# Mutating an antibody Fv against a lactoylglutathione lyase family enzyme

The target is a bacterial catechol 2,3-dioxygenase-like lactoylglutathione lyase family enzyme.

Target sequence: MAAIRYIVNDVGEAVSFYTTHLGFALEQQFGPAMAILTREDLTLWVAGPLASAYRAMPDGRQPAPGGWNRIVLEVRSDLAALVSALREKEVRFRNDIVEGPGGRQILCEDPSGNAIELFEAKQA

Starting Fv, with VH and VL each numbered sequentially: VH: QVQLVQSGAEVKKPGASVKVSCKASGYDFLFGHMHWVRQAPGQGLEWMGYIHPIWGVTKYAQNFQDRVTMTRDTSISTAYMELSRLRSDDTAVYYCARPKEDLNDQDLDYWGQGTTVTVSS VL: DIVMSQSPSSLSASVGDRVTITCKSSQSYNPFYPISIRVAWYQQKPGKSPKLLIYWNSNLYSGVPDRFSGSGSGTDFTLTISSLQPEDFATYYCQQNRSRVTFGQGTKLEIK

Here is the predicted structure of the unmutated complex.
Amino acid sequence: MAAIRYIVNDVGEAVSFYTTHLGFALEQQFGPAMAILTREDLTLWVAGPLASAYRAMPDGRQPAPGGWNRIVLEVRSDLAALVSALREKEVRFRNDIVEGPGGRQILCEDPSGNAIELFEAKQA
Amino acid sequence: QVQLVQSGAEVKKPGASVKVSCKASGYDFLFGHMHWVRQAPGQGLEWMGYIHPIWGVTKYAQNFQDRVTMTRDTSISTAYMELSRLRSDDTAVYYCARPKEDLNDQDLDYWGQGTTVTVSS
Amino acid sequence: DIVMSQSPSSLSASVGDRVTITCKSSQSYNPFYPISIRVAWYQQKPGKSPKLLIYWNSNLYSGVPDRFSGSGSGTDFTLTISSLQPEDFATYYCQQNRSRVTFGQGTKLEIK
């Protein structure tokens, strides 16, 4: 089994966001330090300030949320409708829907600023 | 105000399937999981699983993994639970339930009225 | 899965009594951090849907009388009714709410 780890500012806030808006389930929570979230075959570890994964590197660099690497969630229905529903819930987006040869996509953010891609593939 | 209104009572023979509906109103059906819980006569509550309405993502209790299918139709704010290969011990009241938005998604404060399913030969 | 063992299975009491219902979870060990278990308590009267009383171990749900209280941590959880009223005779269930939800077997509280 493989997992993706996101650094988050608050584990409880992240759990609420991923379970409520993105259909994840809480598999296990380790106090305020981290939680394991699952969605189908995807396993996501969210790690907050009390987790060992949050410790500064030996050279002083601090792990932080953000960046451009992201989890990708496939949208099987109308992407535009989903995006509108998430905007009404005040979910932040980095861009507008982008058309590409494989389909449509857009980037939203979790409460800590981590990227999540919503992707709608072209139908054959 | 939040309401969860379920379909009417069903009588089935062993080996058949049953599909129970749960129509939601008074809140945003698309977000937050919809749970299904059953209760056999004189017995306790037994969790069956959930579905997330906008994503369609499901999780089932292990005892039901191979017989239950949970679906929804977002255009009519309705969730469905289908149980196949029915046995007499599937006779129960079946509830849909969901958490309030400001609670953990699994603290169930809104419940349907229940649907009685009777399985008899 | 986490098993919730509820006791007693039935209880007879009089109006004005103090009652305590207990719920014990099976343990899931993690050597790095203790597992956080959140417990909710429900009341159910015959022919009715369950009603939420307590969430997150000890928080009183809106509209629930303050004679109800929840406590516990780790694996041991309790629901206490400080002074029974006639409307409190019902069946009570505990619930843990990790990924796969499990309920206790129930405690039927009857008038003596």

None of these antibodies has been made or assayed, so all structures and binding effects are predictions.

1. VL Ser36Thr, in CDR-L1, outperforms the starting design in silico and becomes the current lead. Like serine, threonine lies against target Gln29 and hydrogen-bonds to the backbone of target Gln29 and Gly31. Its extra methyl group may help the loop fit, but the unchanged contacts do not explain the gain.

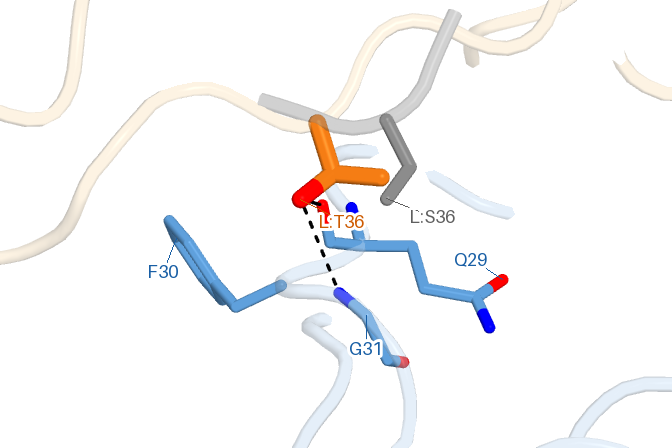
VL Ser36Thr with target Gln29, Phe30 and Gly31, showing the old side chain in gray, the new in orange and the target in blue. Throughout, dashed lines are the polar contacts of just the one model drawn; the discussion ignores those that don't recur across predictions.

2. VL Trp56Gln, in CDR-L2, makes little computed difference, and the current lead keeps tryptophan. Neither the large aromatic ring nor the smaller amide holds a lasting contact with the target at this step, which may explain the tolerance.

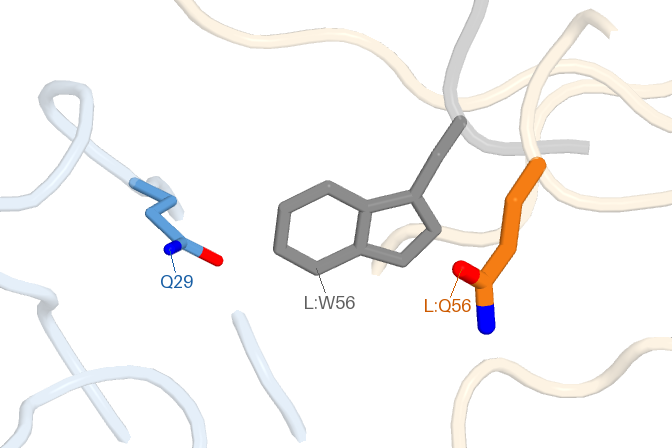
VL Trp56Gln with target Gln29.

3. In CDR-H1, VH His33Ser underperforms the current lead in silico and is dropped. Histidine grazes target Thr19, Gly23 and Phe24, whereas serine makes no persistent contact. Even a lightly engaged ring may fill space that a short side chain leaves empty.

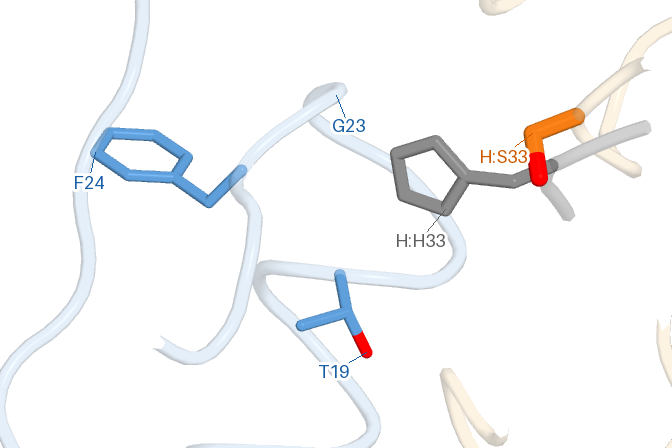
VH His33Ser with target Thr19, Gly23 and Phe24.

4. With VH Ile54Leu in CDR-H2, the design outperforms the current lead in silico and replaces it. The side chain's contact shifts from target Leu82 to Leu86, a helical turn away, and elsewhere VL Ile35 meets target Gln28. Leucine is the same size as isoleucine but branches farther from the backbone, a shape that probably suits this hydrophobic helix face better.

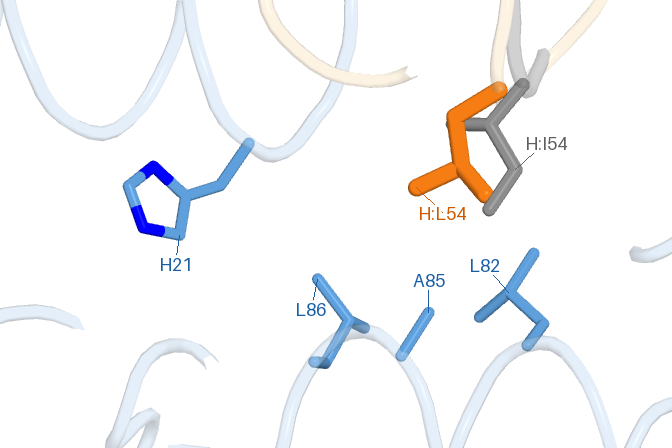
VH Ile54Leu with target His21, Leu82, Ala85 and Leu86.

5. The CDR-L3 charge reversal VL Arg98Glu underperforms in silico and is set aside. Arginine forms a salt bridge with target Glu27 and hydrogen-bonds to its backbone. Glutamate only skims target Glu27, Gln28 and Gln29, plausibly because the acids repel. VH Tyr50 also loses contact with target Ala25, and VL Thr36 its bond to target Gln29.

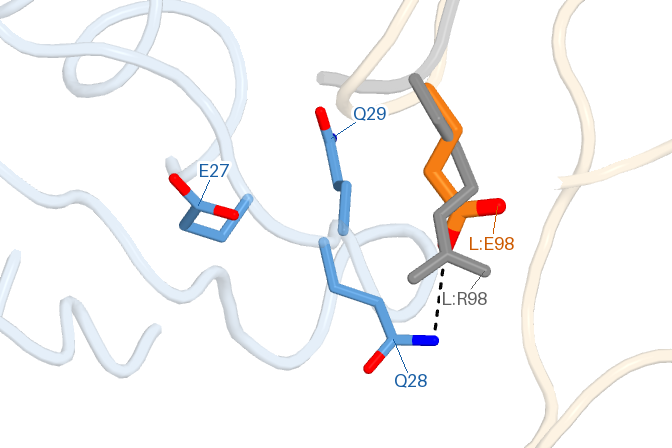
VL Arg98Glu with target Glu27, Gln28 and Gln29, the old binder superimposed on the new pose.

6. VH Asn104Leu, in CDR-H3, underperforms the current lead in silico, so asparagine stays. Asparagine hydrogen-bonds to target Ser16 and Thr20, and through its backbone to target Thr19. Leucine has no side-chain group to pair with these hydroxyls and keeps no stable contact, suggesting that this helical patch favors a polar partner.

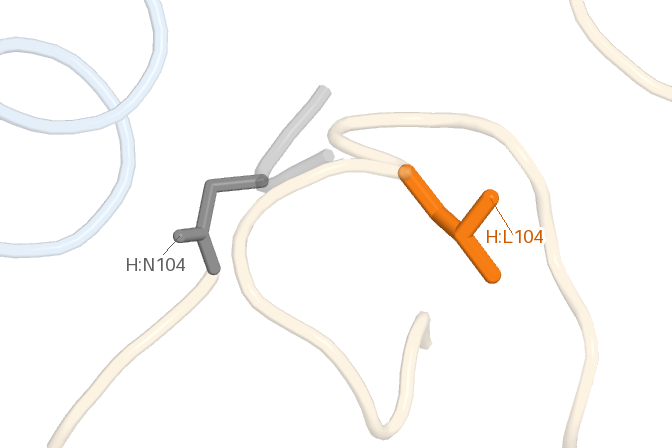
VH Asn104Leu, the old binder superimposed on the new pose, with no target residue near enough to draw.

7. VH His33Asn underperforms in silico and is not kept. Histidine rests against target Gly23 in the current lead, while asparagine finds no regular partner. The contacts of VH Tyr50 with target Ala25 and VL Ile35 with target Gln28 also disappear. As with serine, polarity alone seems a poor substitute for the ring.

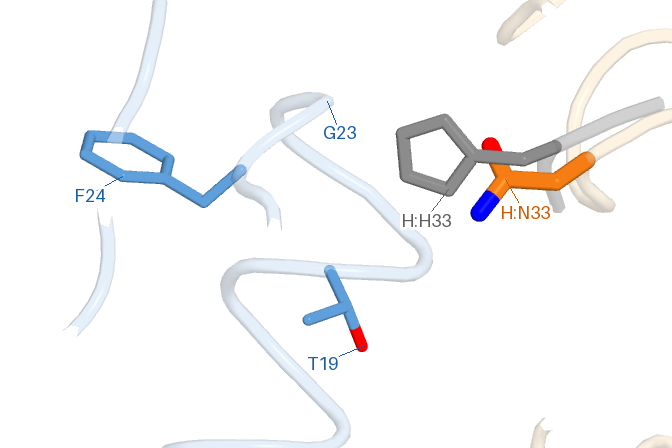
VH His33Asn with target Thr19, Gly23 and Phe24.

8. The VH Leu54Trp variant underperforms the current lead in silico and is discarded. Tryptophan meets target Leu82 instead of Leu86. Nearby, VH Phe31 trades target Thr20 and Lys89 for Leu82, and VH His33 loses target Gly23. The bulky indole appears to disturb how CDR-H1 sits.

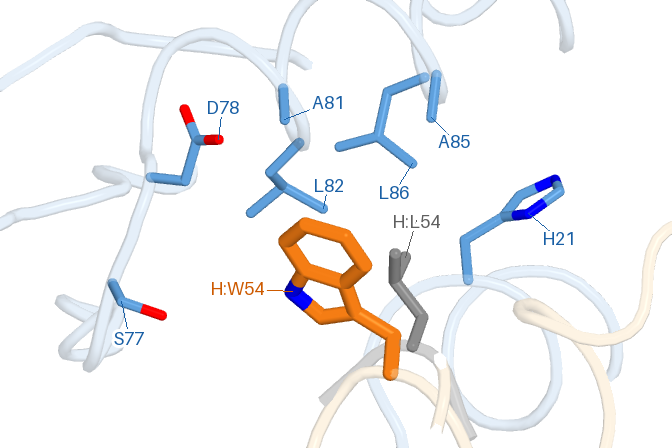
VH Leu54Trp with target residues including His21, Leu82, Ala85 and Leu86.

9. VH Leu30Ile, in CDR-H1, underperforms in silico, leaving the current lead unchanged. Both isomers merely brush target Ala85, and the variant even gains a backbone hydrogen bond between VH Gly32 and target Thr20. The contacts do not account for this result.

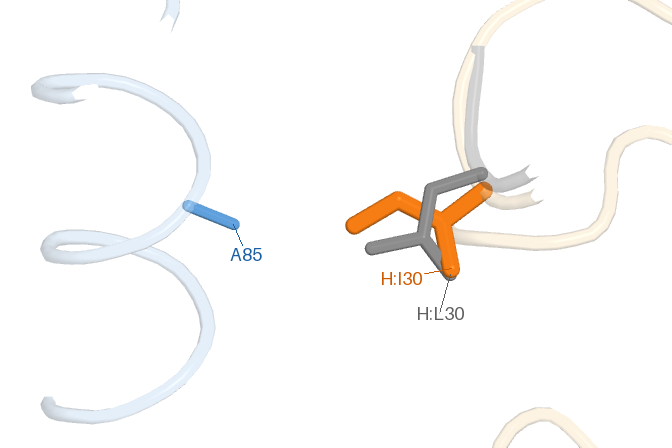
VH Leu30Ile with target Ala85.

10. VH Leu54Val underperforms in silico by a wide margin and is dropped. Valine touches target Leu82 rather than Leu86, while VH His33 and VH Tyr50 lose target Gly23 and Ala25, respectively. Isoleucine, tryptophan and valine all miss target Leu86, so reaching it may be leucine's advantage, with valine simply too short.

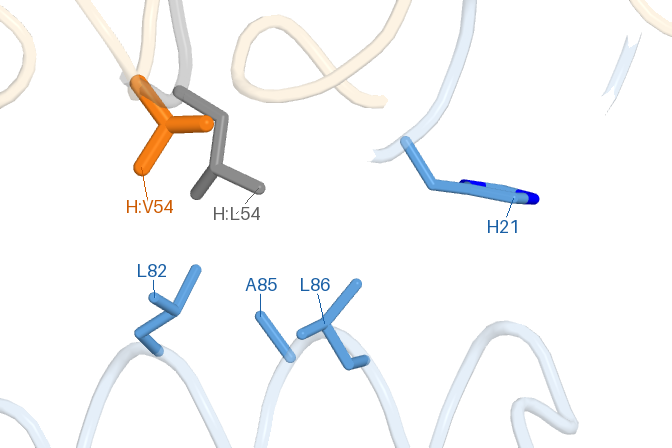
VH Leu54Val with target His21, Leu82, Ala85 and Leu86.

11. In CDR-H2, VH Val57Glu underperforms the current lead in silico and is not carried forward. Glutamate preserves valine's contacts with target Arg39 and Glu40 and adds a salt bridge to the arginine. It also brings negative charge close to target Glu40. That repulsion, with the cost of shedding water, may outweigh the new bridge.

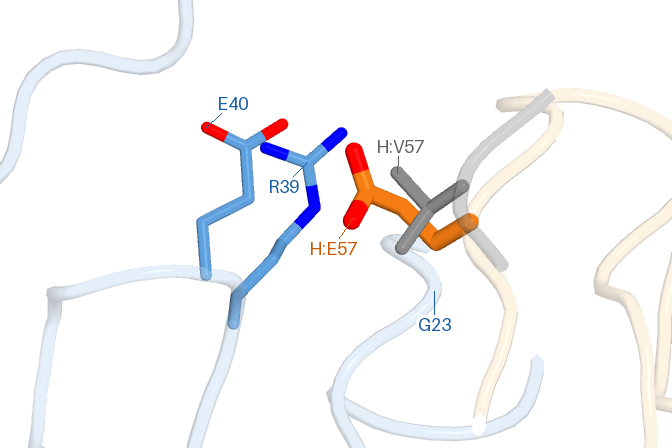
VH Val57Glu with target Gly23, Arg39 and Glu40.

12. VH Val57Asp roughly matches the current lead in silico, so valine remains. Aspartate gives up valine's close fit and also sits near the charge of target Glu40, but it forms salt bridges with both target Arg39 and Arg76. The additional arginine may offset the penalty seen with glutamate, although shifts in contacts elsewhere blur the comparison.

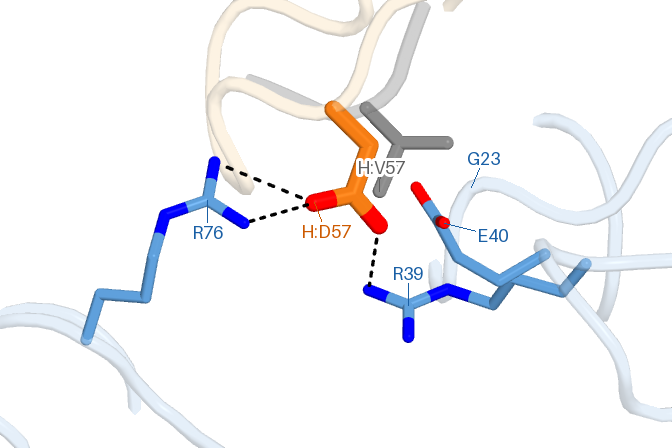
VH Val57Asp with target Gly23, Arg39, Glu40 and Arg76.

13. VL Thr36Ile outperforms the current lead in silico and is adopted. Threonine's hydrogen bond to the backbone of target Gln29 gives way to one from isoleucine's backbone to target Gln28, and isoleucine nestles against target Gln28 and Phe30. In the same loop, VL Phe32 gains target Met1 and VL Tyr33 gains target Gln28 and Ile36, though VL Ile35 loses target Gln28. The larger nonpolar side chain probably seats CDR-L1 better along this strand.

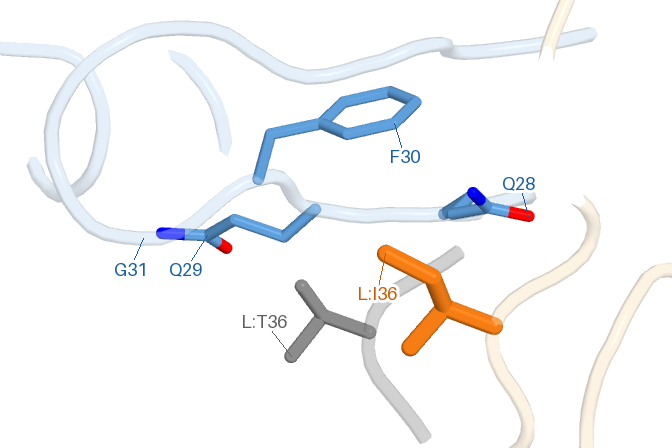
VL Thr36Ile with target Gln28, Gln29, Phe30 and Gly31.

14. The CDR-L1 mutation VL Phe32Arg is about neutral in silico and is not retained. Both side chains lie against target Met1, so the aliphatic stem of arginine may serve about as well as the ring.

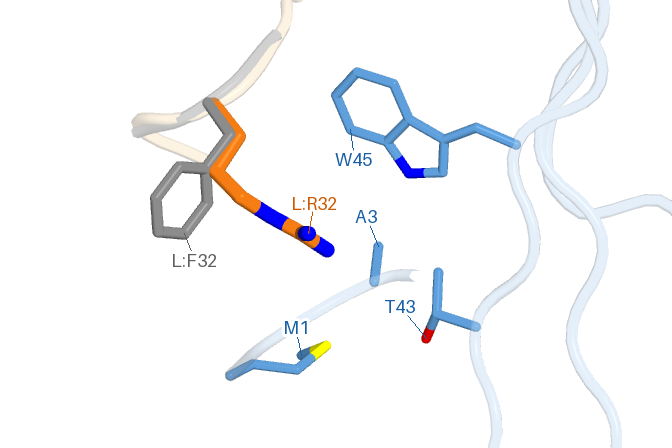
VL Phe32Arg with target Met1, Ala3, Thr43 and Trp45.

15. VH Asp28Gln, in CDR-H1, performs about as well in silico as the current lead, which stands. Aspartate's salt bridge and close contact with target Lys89 become a hydrogen bond, and VH Phe31 loses target His21 and Leu86. A neutral polar partner seems sufficient for this lysine.

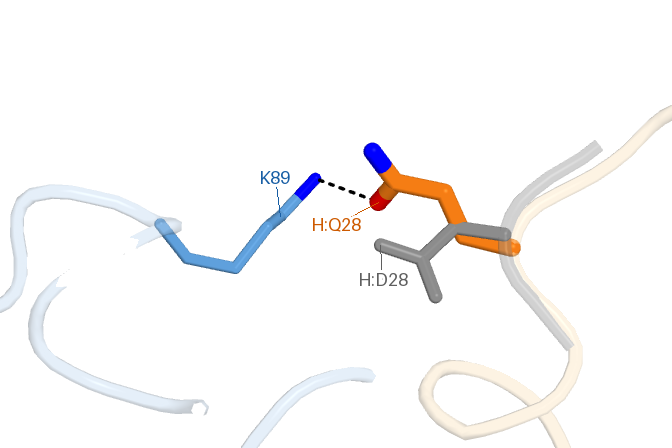
VH Asp28Gln with target Lys89.

16. With VH His52Leu in CDR-H2, the design greatly underperforms the current lead in silico and is discarded. Histidine hydrogen-bonds to the backbone of target Thr19 and Thr20 and rests on target Gly23. Leucine cannot make those bonds and only grazes the glycine, while VH Asp28, His33 and Tyr50 also lose contacts. The histidine probably anchors this part of the interface.

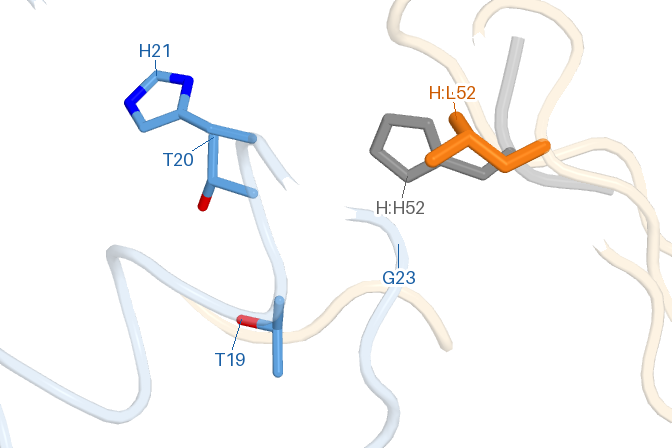
VH His52Leu with target Thr19, Thr20, His21 and Gly23.

The best design overall carries VH Ile54Leu and VL Ser36Ile, the latter reached through threonine. It far outperforms the starting Fv in silico, and its interface is predicted with confidence.

Final sequence: VH: QVQLVQSGAEVKKPGASVKVSCKASGYDFLFGHMHWVRQAPGQGLEWMGYIHPLWGVTKYAQNFQDRVTMTRDTSISTAYMELSRLRSDDTAVYYCARPKEDLNDQDLDYWGQGTTVTVSS VL: DIVMSQSPSSLSASVGDRVTITCKSSQSYNPFYPIIIRVAWYQQKPGKSPKLLIYWNSNLYSGVPDRFSGSGSGTDFTLTISSLQPEDFATYYCQQNRSRVTFGQGTKLEIK

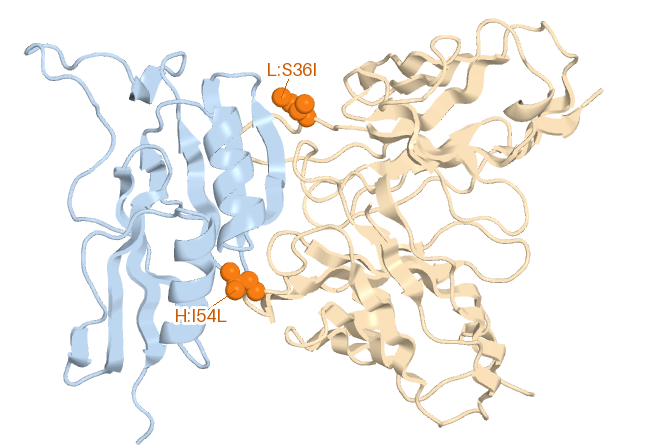
The final complex, with the target in pale blue, the Fv in pale orange, and VH Leu54 and VL Ile36 as orange spheres.

The predictions favor well-fitted hydrophobic side chains in two regions: leucine at VH 54 against target Leu82 and Leu86, and isoleucine at VL 36 against target Gln28 and Phe30. VH Phe31, VH Trp55 and VL Tyr33 add broad aromatic contacts in the model, though no step tests them. Among polar positions, the predictions favor histidine at VH 52 for the backbone of target Thr19 and Thr20, arginine at VL 98 for target Glu27, and a histidine ring at VH 33 over target Gly23. Asparagine is preferred to leucine at VH 104, although its contacts are not evident in the final model. VH 28 and VL 32 appear more tolerant.

The changes predicted to weaken binding include replacing the hydrogen-bonding residues at VH 52 or VH 104 with leucine, shrinking VH 33, placing isoleucine at VH 30, and using a beta-branched or very bulky residue at VH 54. Glutamate at VL 98 or VH 57, near target Glu27 or Glu40, is also disfavored, even where it gains a salt bridge.